Scientist: The target is a CBS domain-containing protein from Rhodospirillales: MLISGVLAYKGHKIYEISPGASLREAASLLLEKNIGAVICSDGSGGIVGILSERDIARAFARMGTDMIALSVADAMSRDVVACAADDHVEEILEIMTETRCRHIPVVKDGEVLGLVSIGDLVKASKRST

The starting binder is a nanobody, numbered sequentially along its chain: QVQLVESGGGLVQAGGSLRLSCAASGRTLSRFDMAWFRQAPGKEREFVAAVYRFIGTEYADSVKGRFTISRDNAKNTVFLQMNSLKPEDTAVYYCAAFWFTLNSVSEDTAYYWGQGTQVTVSS

Modelled complex:
Amino acid sequence: MLISGVLAYKGHKIYEISPGASLREAASLLLEKNIGAVICSDGSGGIVGILSERDIARAFARMGTDMIALSVADAMSRDVVACAADDHVEEILEIMTETRCRHIPVVKDGEVLGLVSIGDLVKASKRST
Amino acid sequence: QVQLVESGGGLVQAGGSLRLSCAASGRTLSRFDMAWFRQAPGKEREFVAAVYRFIGTEYADSVKGRFTISRDNAKNTVFLQMNSLKPEDTAVYYCAAFWFTLNSVSEDTAYYWGQGTQVTVSS
């Protein structure tokens, strides 16, 4: 099964947040859209990071209530591993395991097509024939 | 699970050319961003060139116009064509592999490294 098939199932909606936004704003967006991570973009059209629920939990564990003063930029993952729509689900699952990334953007010609989670890929791999 | 092996190094006079090769086994290089780094005696390892799946190619300023990075996915090999060589290009040259990235590569994000090949440029 290809990553393009996963995007067809989950949809192509891309949610973004500014690195200057607060962690509370990020948490609200994740909750409102029922998603585990968002792409961080500075408005230049490029991805500068990914912020996940796990990143927010780590910020709280590290700083307690002082995390309220942190921005998205302070907590986001900056080393963004990517995949293509024609990559195989099983291969991307291996990458997620090796890199410990739970979310990977899907790109084509420098453009982001979507964001896939390990849960999305596990679900897709179980439907594979 | 990827083994990278560099070759093509050696002794060359200033103004000469060399072509370095980086062959991979275990996994196809088409899934990686690839780069060359070099380390001269007594200096830190420095970036030379990269070929990316999503971004194109990138060169250090010191080698722009003289070096060309390329890949041949059929041969599972990355090349560094080095022209107009200077004594300051003398170094051990390393091939490195990275998962696909949207940002420029760095030494700290390399997933696999080769063992290196010596390039010596004499006057």

Every structure and binding outcome here comes from computation rather than experiment.

Do W99Y and Y111R, made together in the binder's CDR3, favour or disfavour binding?

Colleague: They are predicted to favour it. W99 lies against target V81, I95, E98 and T99. Tyrosine keeps the last three contacts and adds a hydrogen bond to E98. Y111 has no stable contact, whereas arginine forms a salt bridge with that same glutamate. Both changes suit an acidic partner, so neither can take the credit alone. This variant becomes the current lead.

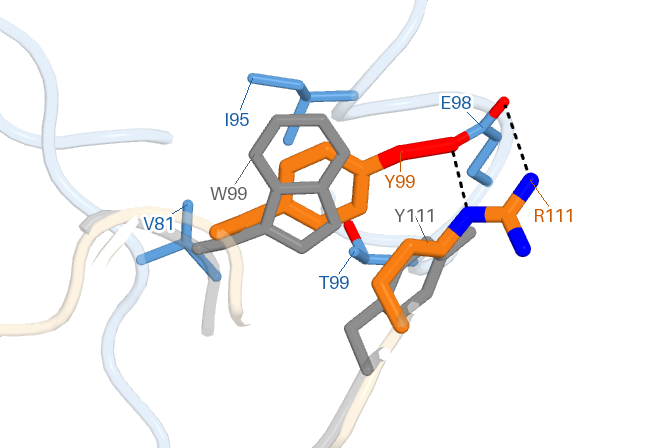
W99Y and Y111R beside target V81, I95, E98 and T99, with old side chains gray, new ones orange and target residues blue. These views use one predicted model apiece and draw its polar contacts as dashes; a bond that most other predictions lack is treated as absent in the text.

Scientist: Is R53W in CDR2, with L102Y in CDR3, expected to enhance or reduce affinity?

Colleague: It is expected to reduce it sharply. In the current lead, R53 forms salt bridges with target D86 and D87, while L102 nestles against target I47, V80, A82 and V107 and makes a backbone hydrogen bond with V80. The variant cannot be placed reliably on the target, so its contacts are unknown. Either larger ring might fit poorly, and neither is kept.

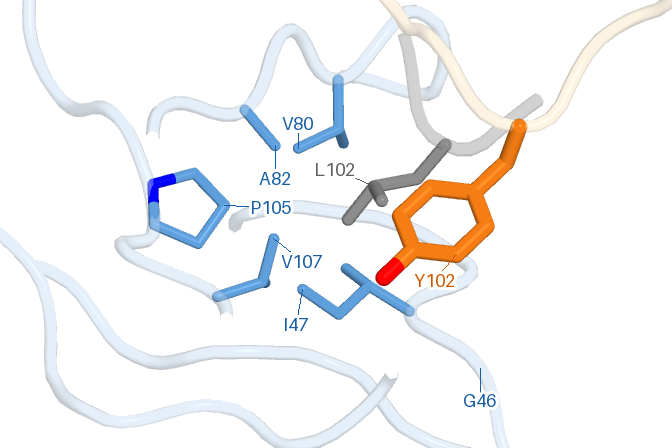
L102Y among target I47, V80, A82, P105 and V107.

Scientist: Does R53G with F54L, both in CDR2, weaken or tighten the interaction?

Colleague: It greatly weakens the predicted interaction. Glycine gives up the side chain that reaches the two target aspartates, and leucine replaces a ring resting on target A82, C83, A84 and V107. No dependable bound arrangement emerges, and the pair alone cannot tell us which loss matters more. The current lead stands.

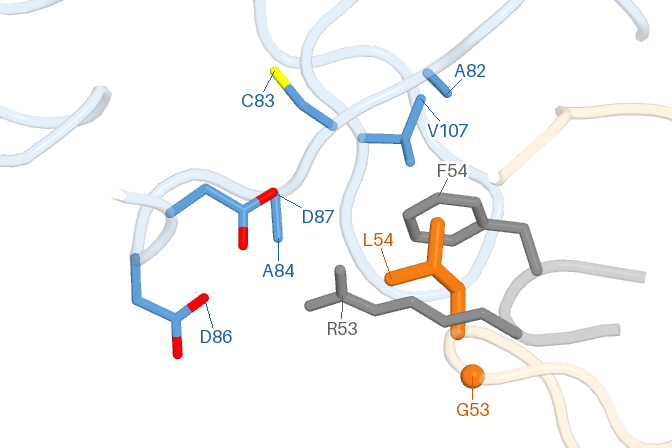
R53G and F54L near target A82, C83, A84, D86, D87 and V107.

Scientist: How does R53Y alone change affinity?

Colleague: The prediction is a steep drop, so it is set aside. Tyrosine cannot form arginine's salt bridges with target D86 and D87, and the binder's placement becomes uncertain. The cause could be the loss of positive charge near an acidic patch, the arrival of a rigid ring, or both.

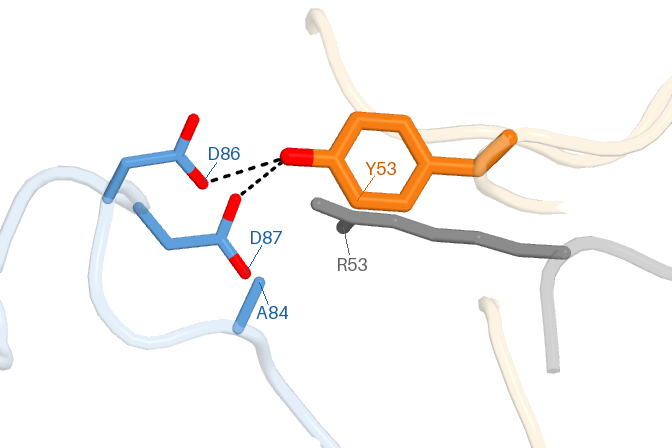
R53Y beside target A84, D86 and D87.

Scientist: If R53K were adopted, would it be worth keeping?

Colleague: Not especially; predicted binding barely changes, and the current lead keeps arginine. Lysine loses both salt bridges to target D86 and D87 and finds no lasting contact, so those bridges appear dispensable. Set against tyrosine, this suggests that a flexible, positive side chain is enough here, even without direct pairing.

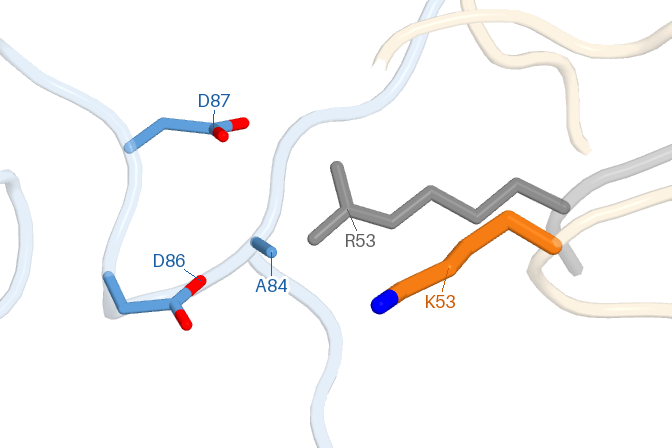
R53K beside target A84, D86 and D87.

Scientist: Does N103V in CDR3 favour or disfavour binding?

Colleague: It favours binding in the predictions. Asparagine hydrogen-bonds to the backbone of target V80, whereas valine sits against V48 and V80. A small, branched hydrocarbon suits those nonpolar neighbours, which seems to outweigh losing both the hydrogen bond and the contact between binder L102 and target I47. V103 joins the current lead.

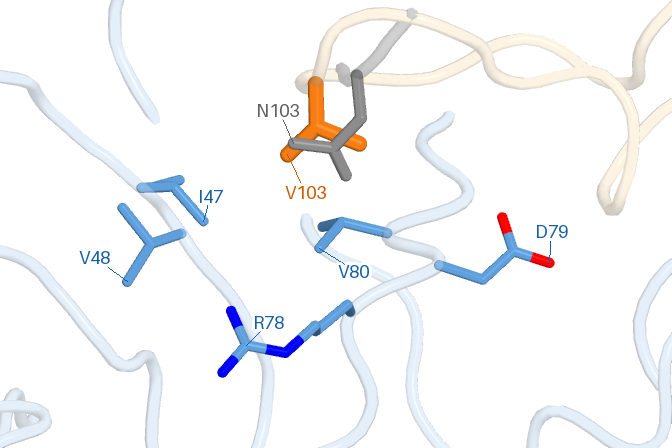
N103V among target I47, V48, R78, D79 and V80.

Scientist: Is F100H, also in CDR3, expected to enhance or reduce affinity?

Colleague: It is expected to enhance it, and H100 is carried forward. Phenylalanine and histidine make the same main-chain hydrogen bond with the backbone of target A82. Histidine is smaller and more polar, but the contacts do not explain the gain.

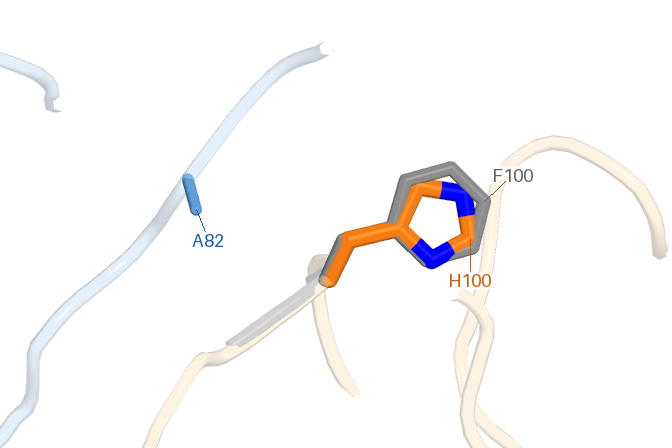
F100H next to target A82.

Scientist: Does T109Q in CDR3 weaken the interaction?

Colleague: No, the modelled interaction is essentially unaffected. Threonine and glutamine both rest against target D79, and the longer polar side chain picks up no additional partner. The current lead retains T109.

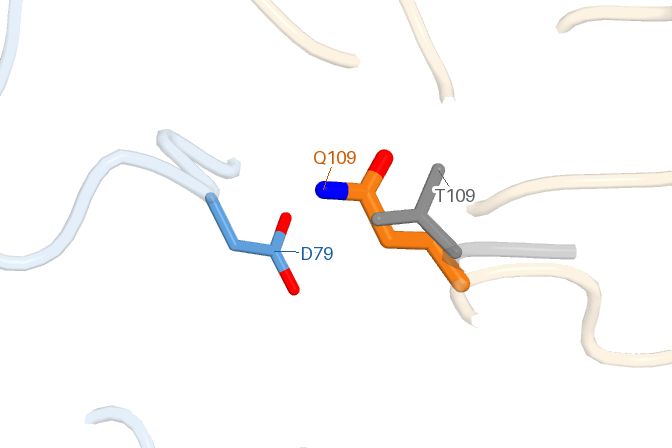
T109Q next to target D79.

Scientist: How do Y99R and R111F together change affinity?

Colleague: They are predicted to lower it. Y99 touches target V81, I95, E98 and T99 and hydrogen-bonds to E98. R99 still touches V81, I95 and T99, and meets E98 through a salt bridge. R111 has no persistent contact in the current lead, while F111 lies against target E98 and T99. The new contacts look reasonable but do not add up to a better design, so both mutations are dropped.

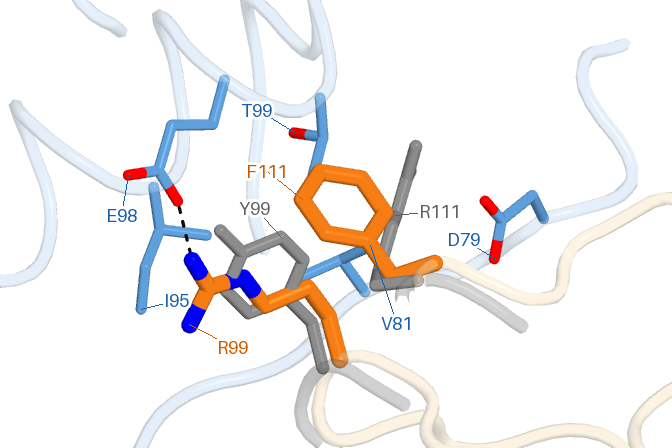
Y99R and R111F near target D79, V81, I95, E98 and T99.

Scientist: Would Y99R be worth keeping on its own?

Colleague: No, predicted binding declines severely. Of tyrosine's packing partners, arginine keeps target V81 and I95 but loses E98 and T99. Both R99 and R111 now form salt bridges with E98, yet these do not compensate. The partly nonpolar site probably prefers a broad ring with a polar tip to a flexible, charged chain. The milder loss in the previous variant suggests that F111 cushions the damage from R99. Y99 stays.

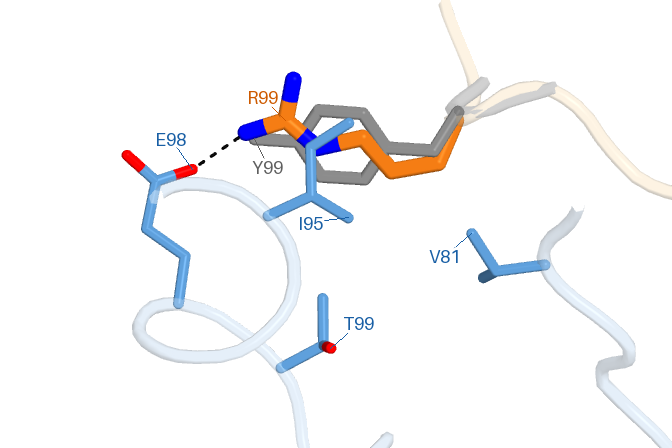
Y99R among target V81, I95, E98 and T99.

Scientist: Does T28R in CDR1 favour or disfavour binding?

Colleague: It is predicted to do neither. Neither threonine nor arginine engages the target consistently from this position, so the added charge has no evident partner. The current lead is unchanged.

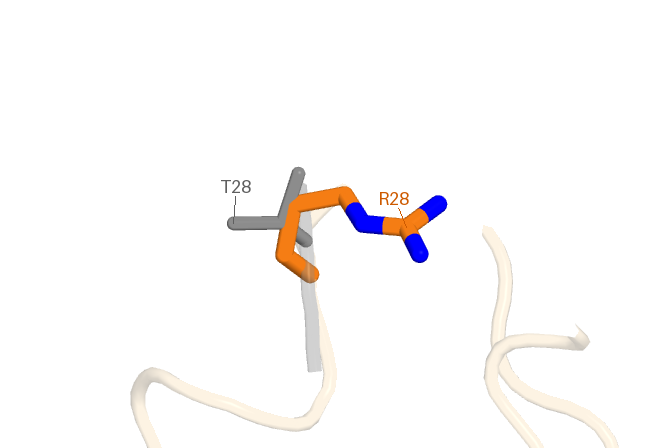
T28R, with no target residue near enough to show.

Scientist: Is S106T in CDR3 expected to enhance or reduce affinity?

Colleague: It is expected to do neither. Threonine adds a methyl group but, like serine, makes no sustained contact with the target. Elsewhere, the salt bridge from binder R111 to target E98 reappears without a net benefit. S106 remains.

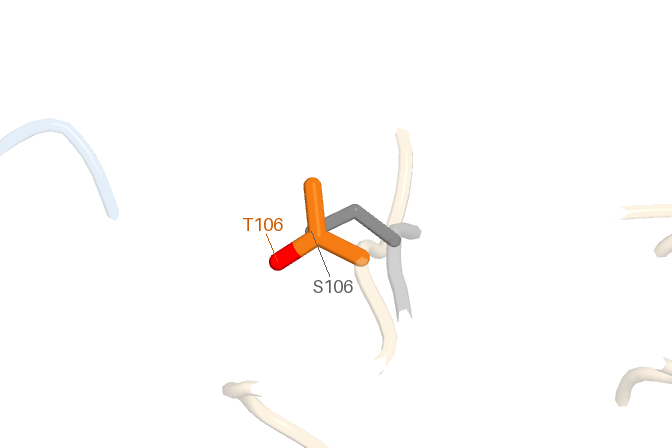
S106T, with no target residue within drawing range.

Scientist: Does F54A in CDR2 weaken the interaction?

Colleague: Yes, it weakens the predicted interaction drastically. Phenylalanine covers a largely nonpolar patch made of target A82, C83, A84 and V107. With just a methyl group left, the binder has no convincing bound position. Since this is a single mutation, it points to the ring as an anchor, and the current lead keeps it.

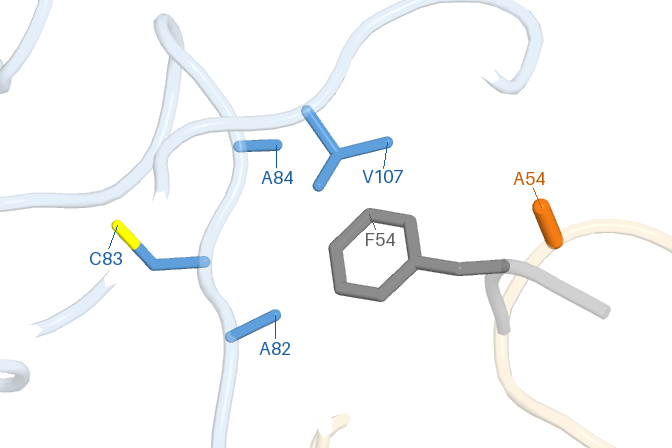
F54A, overlaid on the earlier design's pose, beside target A82, C83, A84 and V107.

Scientist: How does R53K, combined with F98H in CDR3, change affinity?

Colleague: It is predicted to raise it. K53 gives up arginine's salt bridges with target D86 and D87 and only grazes A84. Binder F98 has no regular partner, whereas histidine's ring nitrogens offer polar interactions, and H98 hydrogen-bonds to target D79. R53K was neutral in an earlier lead, which makes F98H the likelier contributor, though no variant tests it alone. Both enter the current lead.

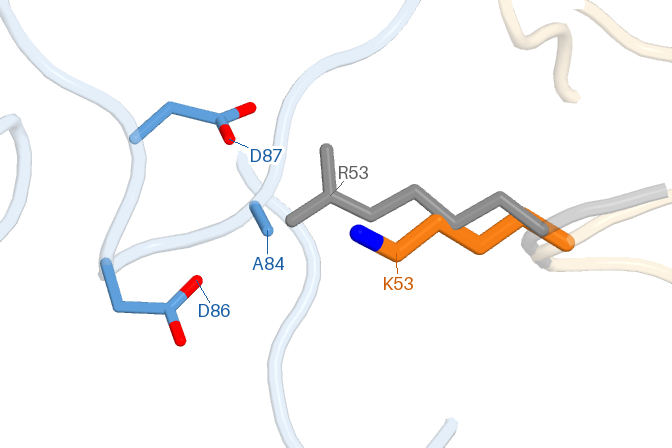
R53K near target A84, D86 and D87.

Scientist: If R111A were adopted, would it be worth keeping?

Colleague: No, computed binding declines. R111 only brushes target E98 and T99, and alanine loses even that. The hydrogen bond from binder H98 to target D79 also disappears. Arginine may help through longer-range attraction or by supporting the shape of CDR3, and it stays.

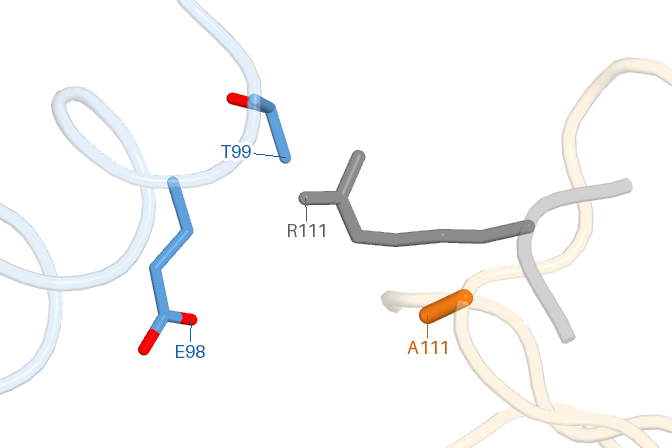
R111A near target E98 and T99.

Scientist: Does going back with V103N favour or disfavour binding?

Colleague: It is predicted to disfavour it. In the current lead, valine contacts target I47, V48 and V80. Asparagine packs against V80 only, although it hydrogen-bonds to the backbones of I47 and V80. The bond from binder H98 to target D79 is lost too. Both directions of this swap suggest that nonpolar packing is worth more here than hydrogen bonding, and V103 is retained.

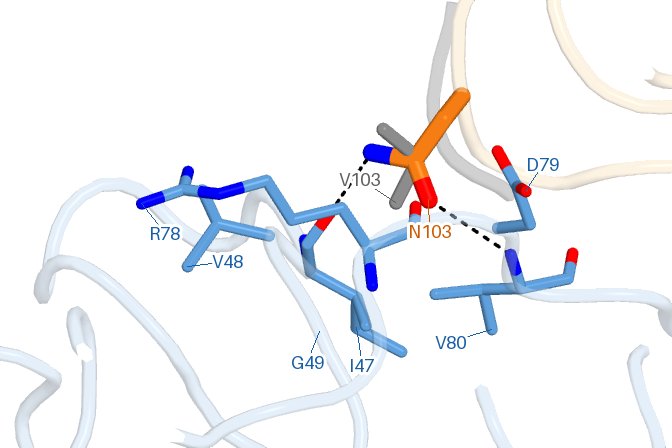
V103N among target I47, V48, G49, R78, D79 and V80.

Scientist: Is R31K in CDR1, together with R111A, expected to enhance or reduce affinity?

Colleague: It is expected to reduce it. R31 bridges to both target D87 and E91 and lies against E91. Lysine, with its more compact charged group, keeps only the E91 contacts. A111 again loses the light touch on target E98 and T99, and binder H98 lets go of target D79. R111A is unfavourable by itself, so we cannot assign a cost to R31K. Neither is adopted.

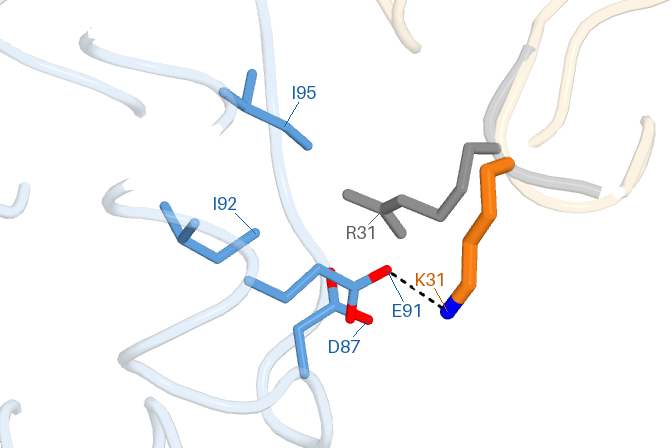
R31K near target D87, E91, I92 and I95.

Scientist: Does combining T28R and T109Q weaken the interaction?

Colleague: Yes, the modelled interaction weakens, although each was neutral alone in an earlier lead. Binder position 28 still has no stable partner, and Q109 touches target D79 as threonine does. Elsewhere, binder Y99 loses contact with target V81, which may reflect a shift in the loop. Mutations that are neutral separately need not stay so together or in a new background. The current lead stands.

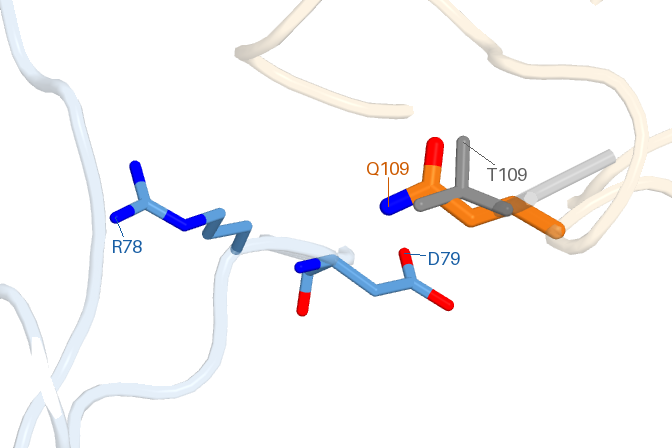
T109Q near target R78 and D79.

Scientist: Which design comes out best overall?

Colleague: The current lead, carrying R53K, F98H, W99Y, F100H, N103V and Y111R. It is predicted to bind far better than the starting nanobody, and its interface is modelled with confidence. Its sequence is: QVQLVESGGGLVQAGGSLRLSCAASGRTLSRFDMAWFRQAPGKEREFVAAVYKFIGTEYADSVKGRFTISRDNAKNTVFLQMNSLKPEDTAVYYCAAHYHTLVSVSEDTARYWGQGTQVTVSS

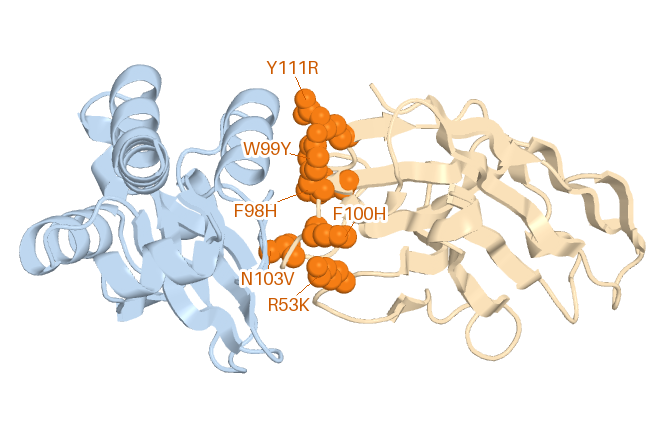
The whole final complex, with the target pale blue, the binder pale orange and side chains that differ from the start as orange spheres.

Scientist: What does this target want from a binder?

Colleague: The predictions favour nonpolar anchors with well-placed polar groups around them. The clearest anchors are binder F54, an aromatic ring over target A82, C83, A84 and V107, and binder Y99, which covers target V81, I95 and T99 while hydrogen-bonding to E98. Binder position 103 does better with a small hydrophobic side chain against target I47, V48 and V80.

Between those CDR3 positions, binder H100, T101 and L102 hydrogen-bond to the target backbone at V80 and A82, and L102 also rests on target A82, P105 and V107. Histidine is favoured over phenylalanine at 100 for reasons the contacts leave open.

The target's acidic residues are met by positive or hydrogen-bonding side chains: binder R27 pairs with target E98, R31 with D87 and E91, and H98 with D79. The predictions also favour arginine or lysine at binder position 53, and arginine over alanine at 111, even where direct contact is slight.

They argue against trimming F54 to alanine, putting an aromatic ring at 53, replacing Y99 with arginine for the sake of a salt bridge, or trading the packing of V103 for asparagine's hydrogen bonds. Extra charge without a partner, as at binder position 28, brings no predicted gain.